# Side chains at the interface between a minibinder and RimI

The target is the ribosomal protein S18 acetylase RimI from Clostridium.

Target sequence: MIKKVETDVEIMKCQEIIRNSFITVADDFGLTIKNASTNPAFITYENLLKSIEKGMELYIKYENNEAVGCVGIQRSSSSKDIYYIERLAVLPEKRHRGVGKSLLDFALYKVNKREGKEISIGIIDENKVLKEWYIEYGFIEKETKIYEHLPFTVCLMIKKV

Starting minibinder sequence: MVRVISEDGDFVILEVEYNEDGEIFFYSMQVAKEQAEYYKKKFEKLIKKGTSAYILEIFFIRF

All structures and changes in binding described here are computational predictions, not experimental observations.

## Helix 2 and the strands

Round 1 makes the swaps A32K and F59H in the binder, and the model expects greatly diminished binding. In the starting design, which serves as the parent, the backbone of A32 hydrogen-bonds to target S37, and F59 rests against target Y147. The variant cannot be placed reliably on the target, so neither swap can be singled out.

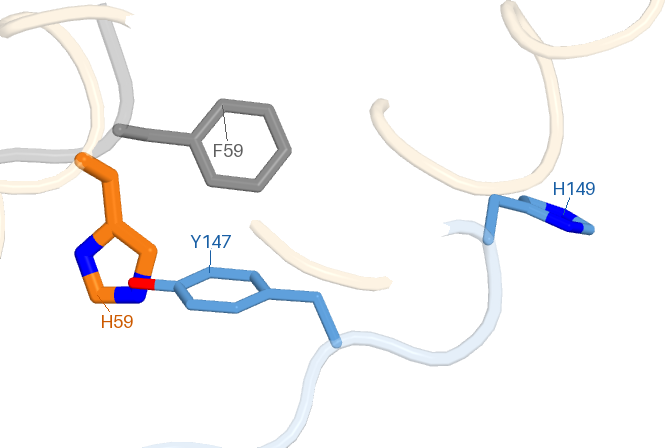
F59H near target Y147 and H149, with the old side chain in gray, the new one in orange and target residues in blue. Here and below, any dashes link polar atoms that lie close in one sampled model; the text follows the consensus of the predictions, so the two can differ.

Consider next E15K, E57D and R62F, which together worsen predicted binding severely. The parent's E15 and R62 form salt bridges with target K54 and E86, respectively, while its E57 hydrogen-bonds to target S76, S77, S78 and Y84. No dependable complex emerges, but reversing a charge, shortening an acid and removing an arginine could disturb all these polar pairings.

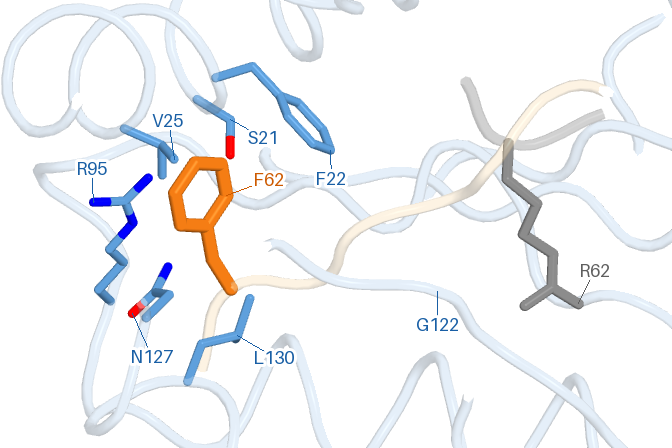
R62F, with the variant overlaid on the parent's pose, among target residues including F22, R95 and G122.

In round 3, the modelled interaction between the target and the S6G, E57Y, F63W variant suffers. Binder S6 ordinarily hydrogen-bonds to target E46, and binder F63 lies against target G122, Y147, V154 and L156. The new arrangement is uncertain. The missing serine hydroxyl, the lost carboxylate at position 57 and the larger terminal ring are all possible causes.

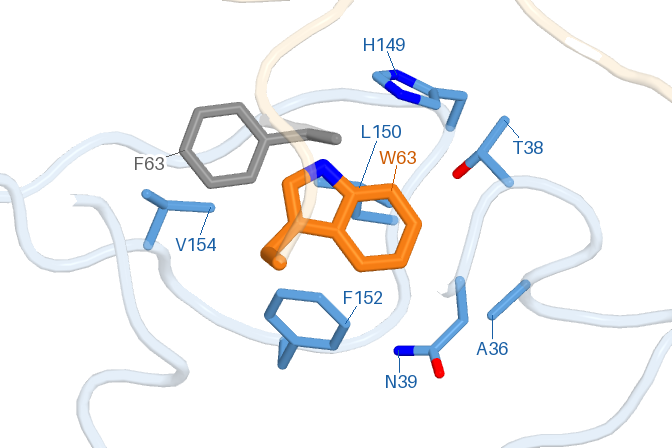
F63W, superimposed on the parent's pose, with target residues including T38, H149 and V154.

Engineered into the parent in round 4, D8E and Q35E loosen predicted binding. Binder E8 reproduces the aspartate's contacts, including hydrogen bonds to the backbone of target Y45 and E46. Binder E35 still bonds to target S37 but releases the backbone of target K34, and the link from binder A32 to target S37 also disappears. This suggests position 35 as the liability, although the swaps are not separated.

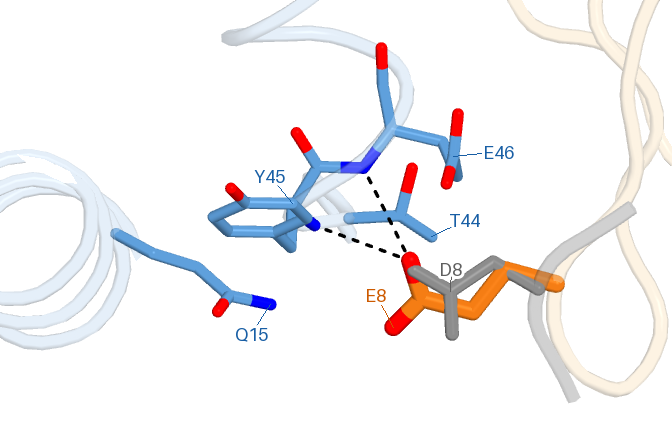
D8E beside target Q15, T44, Y45 and E46.

Given E15A alone in round 5, the model expects diminished binding. The parent's glutamate lies against target K54 and pairs with its charge. Although the variant has no trustworthy placement, alanine can supply neither that reach nor that charge, which suggests the pairing is useful.

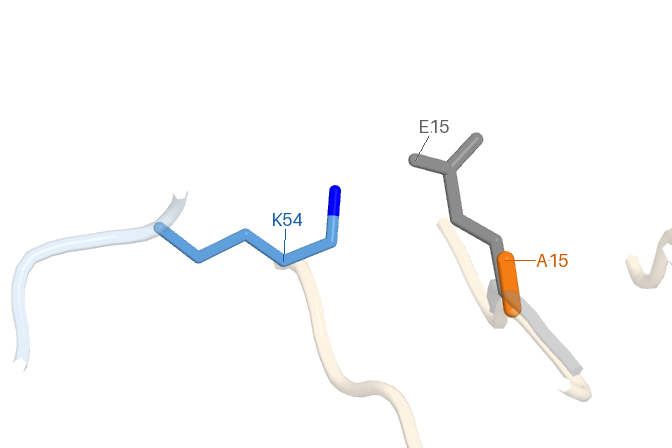
E15A and target K54, with the variant laid over the parent's pose.

Round 6 combines S6A, Q30E and R62G, which worsen computed binding sharply. Binder Q30 hydrogen-bonds to the backbone of target F42 and T44, and glutamate lacks the amide hydrogens needed to donate such bonds. The other swaps remove side chains that engage target E46 and E86. Without a reliable structure, the loss cannot be divided among them.

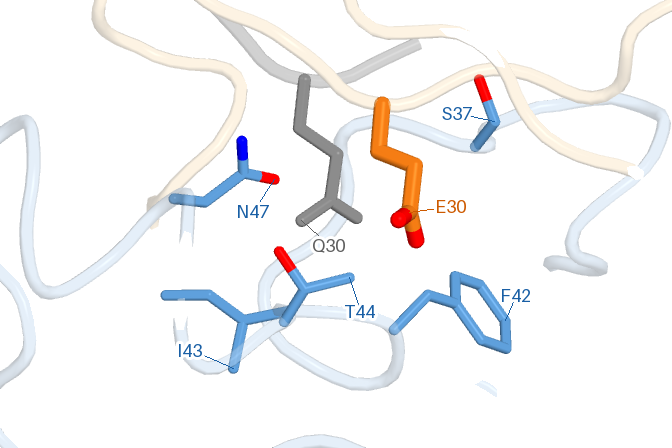
Q30E amid target S37, F42, I43, T44 and N47.

The predicted interaction between the target and the A32Q variant of round 7 suffers. The parent's alanine bonds to target S37 through its backbone, which glutamine could in principle also do. The variant's position is unresolved, and the known contact does not explain the decline.

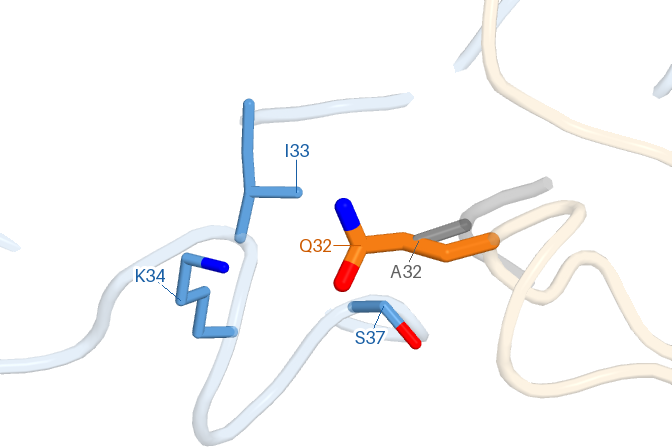
A32Q alongside target I33, K34 and S37.

Introduced together in round 8, F11Y, A32K and Q35E greatly loosen modelled binding. In the parent, all three positions touch target S37, and F11 also nestles against target I33, F42 and T44. No convincing complex forms. Adding a hydroxyl and charged groups around this partly nonpolar patch may be costly, since they must shed water to enter it.

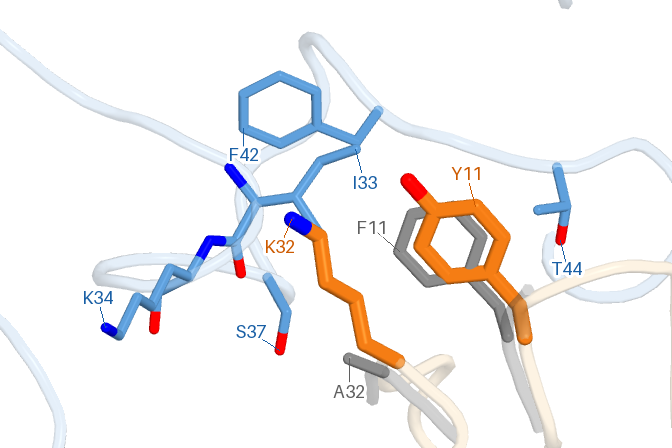
F11Y and A32K, overlaid on the parent's pose, with target I33, K34, S37, F42 and T44.

Given I5M and D8N in round 9, the model expects weaker binding. Binder I5 leans on target K50, while binder D8 bonds to the backbone of target Y45 and E46 at the start of a helix. Such sites generally welcome negative charge, so neutral asparagine may serve less well, though the variant's geometry is uncertain and methionine may contribute.

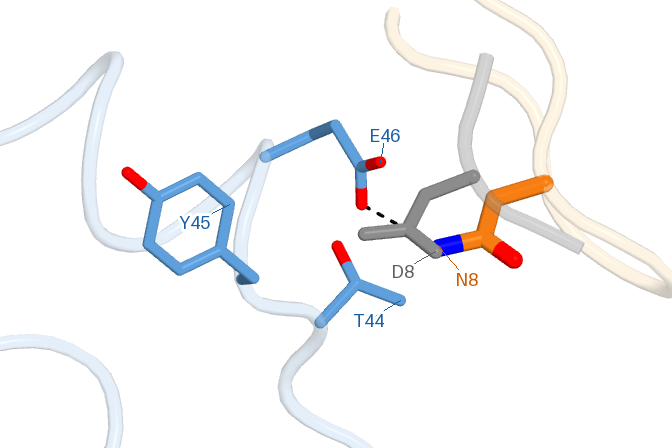
D8N next to target T44, Y45 and E46.

## The target's sheet and the loop around T44

Consider I61R in round 10, which improves predicted binding. The isoleucine has no persistent partner, whereas arginine lies against target Y84 and hydrogen-bonds to both the side chain and backbone of target S120. Its length and polar tip appear to bring the target's sheet within reach. Binder Q30 also gains bonds to target S37 and N47, although binder I13 and S28 lose some packing. The I61R design becomes the parent.

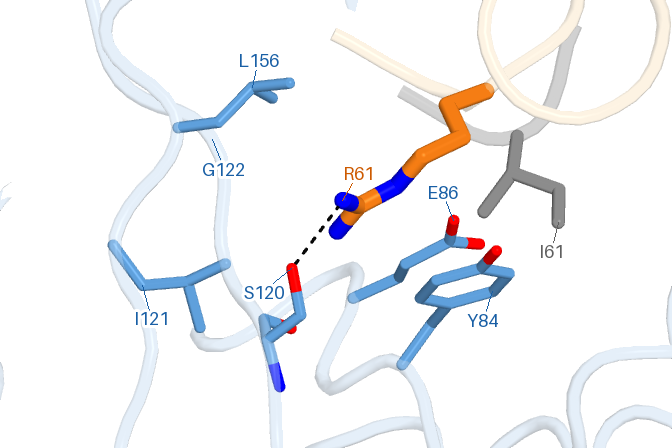
I61R with target residues including Y84, E86 and S120.

In round 11, the computed interaction between the target and the Q30E, I58N variant suffers badly. The bonds from binder Q30 to target S37, F42, T44 and N47 give way to glancing contacts, and binder I5 and D8 lose contacts too. Position 58 only grazes the target before and after, making Q30E the likelier cause.

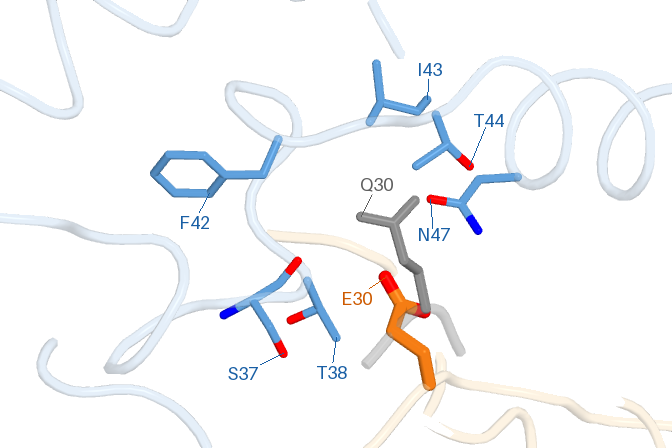
Q30E among target S37, T38, F42, I43, T44 and N47.

Engineered into the parent alone in round 12, Q30E drastically loosens predicted binding and leaves no credible complex. This swap is therefore sufficient for a large loss. Because glutamine and glutamate have almost the same shape, the site probably needs a neutral amide that can donate hydrogen bonds to the target's backbone carbonyls.

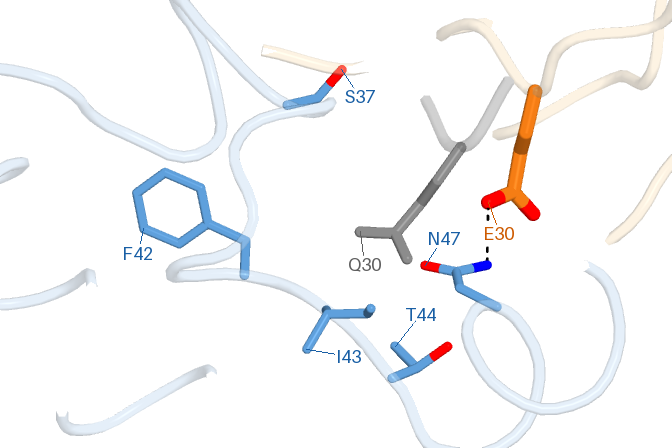
Q30E with target S37, F42, I43, T44 and N47.

Given A32Y, Y54L and R62N in round 13, the model expects much weaker binding. In this parent, A32 bonds to target S37, Y54 touches target S78, and R62 bonds to target S51 while pairing with target E86. Asparagine cannot keep that salt bridge, but with no reliable placement, the ring added at 32 and the ring removed at 54 remain suspects too.

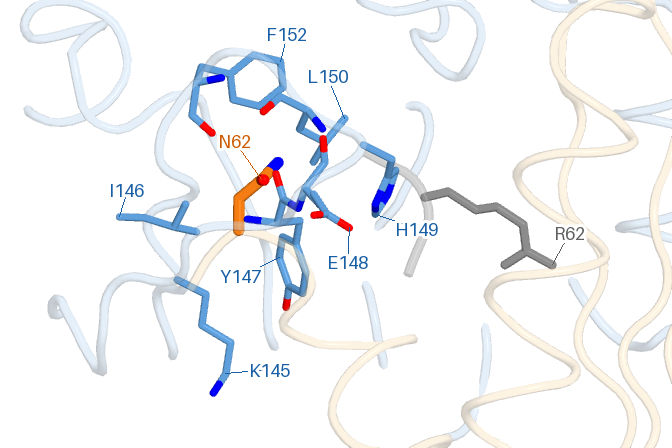
R62N, superimposed on the parent's pose, with target residues including Y147, E148 and H149.

Round 14 brings D8P, which worsens modelled binding severely. Proline has no carboxylate to accept hydrogen bonds from the backbone of target Y45 and E46, and its ring may distort the binder's first strand. Both explanations are inferences, as the variant cannot be positioned with confidence.

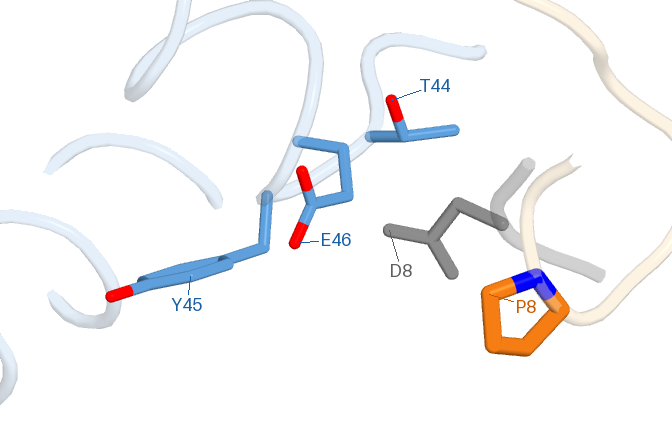
D8P, laid over the parent's pose, beside target T44, Y45 and E46.

The predicted interaction between the target and the D8E, A32L, I58N variant of round 15 benefits. Binder E8 keeps the aspartate's hydrogen bonds and adds packing against target Y45. Binder L32 trades the backbone bond to target S37 for contact with target I33 and K34, while binder N58 remains peripheral. Leucine's nonpolar surface may suit this patch better than glutamine does, but no swap can claim the gain alone. All three pass into the new parent.

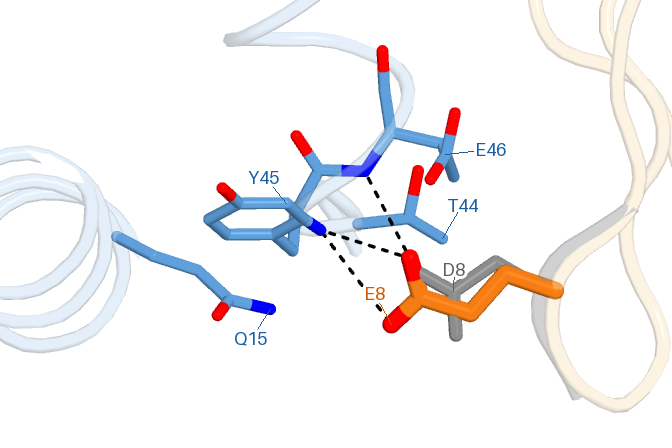
D8E with target Q15, T44, Y45 and E46.

## Strand 3 and the binder's helices

Built into this parent in round 16, F11G, E23D and R62N greatly loosen computed binding. Glycine gives up the phenyl ring's packing against target I33, S37 and T44, and binder N62 touches target R87 but loses the salt bridge to target E86. Binder E23 only brushes target K80 to begin with, so the other swaps probably matter more. A new pairing of binder R61 with target E86 does not compensate.

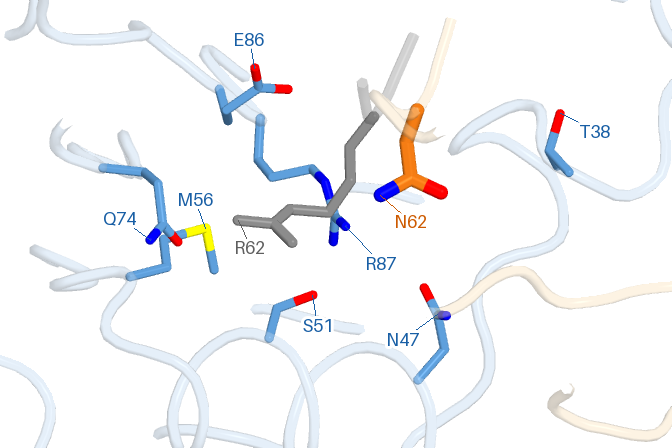
R62N among target residues including S51, E86 and R87.

Given V31T, E34V and K42Y in round 17, the model expects sharply diminished binding. The parent's V31 and E34 make only fleeting contact, but its K42 forms a salt bridge with target E148. Losing that pair is a plausible cause, although the variant's placement is unresolved and effects on the binder's own fold cannot be excluded.

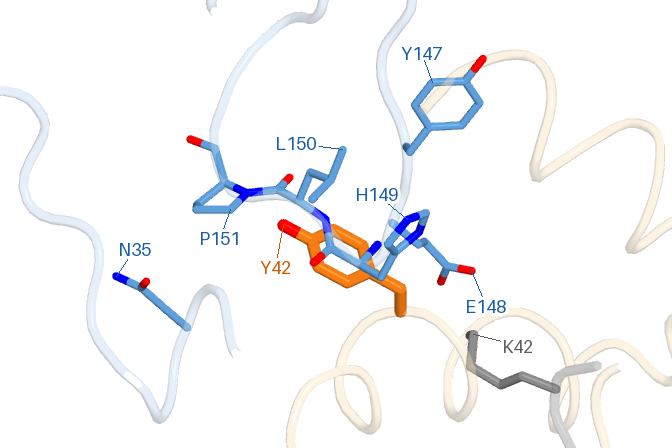
K42Y, overlaid on the parent's pose, with target residues including Y147, E148 and H149.

Consider R61Y in round 18, which worsens predicted binding. Tyrosine rests against target Q74, Y84 and E86 but forfeits the arginine's hydrogen bonds to target S120, and neighbouring binder R62 loses its salt bridge to target E86. Packing alone seems a poor substitute for polar contacts on this part of the sheet, and R61 stays.

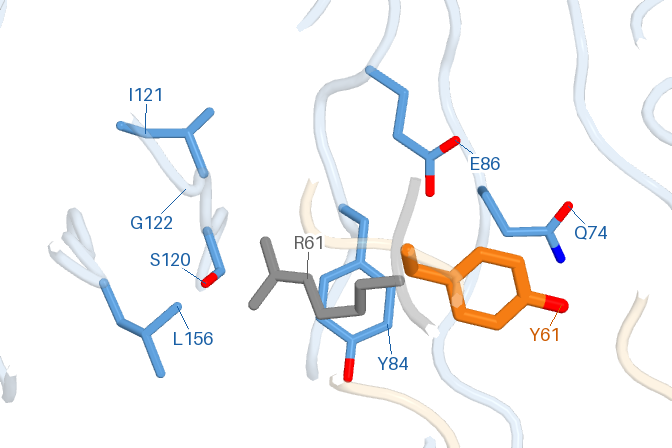
R61Y with target residues including Q74, Y84, E86 and S120.

In round 19, the modelled interaction between the target and the S28V, M29A variant benefits. Binder S28 has no lasting contact in the parent, whereas V28 settles against target K54, joined by binder E15 and F26. Alanine surrenders the methionine's packing against target T38 and H149. Covering the lysine's hydrocarbon stem may outweigh that loss, though the swaps are not tested apart. Both are kept.

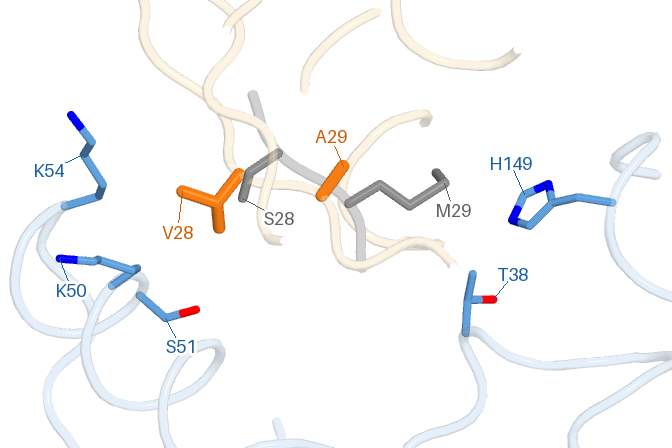
S28V and M29A with target T38, K50, S51, K54 and H149.

## The interface as a whole

The best design overall carries D8E, S28V, M29A, A32L, I58N and I61R. It is predicted to bind far better than the starting design, and its interface is modelled with confidence.

Final sequence: MVRVISEEGDFVILEVEYNEDGEIFFYVAQVLKEQAEYYKKKFEKLIKKGTSAYILENFFRRF

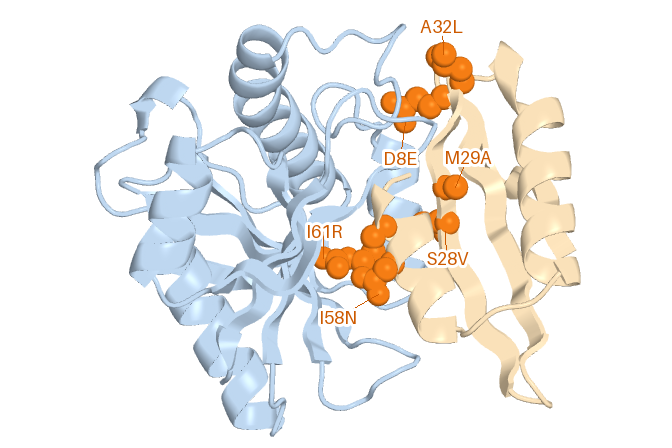
The whole final complex, with the target in pale blue, the binder in pale orange and side chains that differ from the start as orange spheres.

On the binder's strands, the predictions favor glutamine at 30, bonding to target F42, T44 and N47, and an acid at 8, facing the backbone of target Y45 and E46. Target K54 appears best served by glutamate at binder position 15 with a nonpolar neighbour such as V28. The patch around target I33 accommodates binder F11 and L32, although the evidence for these nonpolar residues comes from combined swaps.

On the helices, the predictions favor arginine at 61, which in the final model engages target Y84, E86 and S120. They also support, less directly, keeping binder E57 against target S76 to S78, binder K42 opposite target E148, and binder R62. The partners of R62 vary between models, ending near target Y147 and H149, so its exact role is uncertain.

The clearest swaps to avoid are those that lower predicted binding on their own: Q30E and D8P by a large margin, followed by E15A, A32Q and R61Y. Overall, the predictions favor a binder that matches the target's exposed backbone with suitable donors and acceptors, pairs with its charged side chains, and places nonpolar packing beside those polar anchors.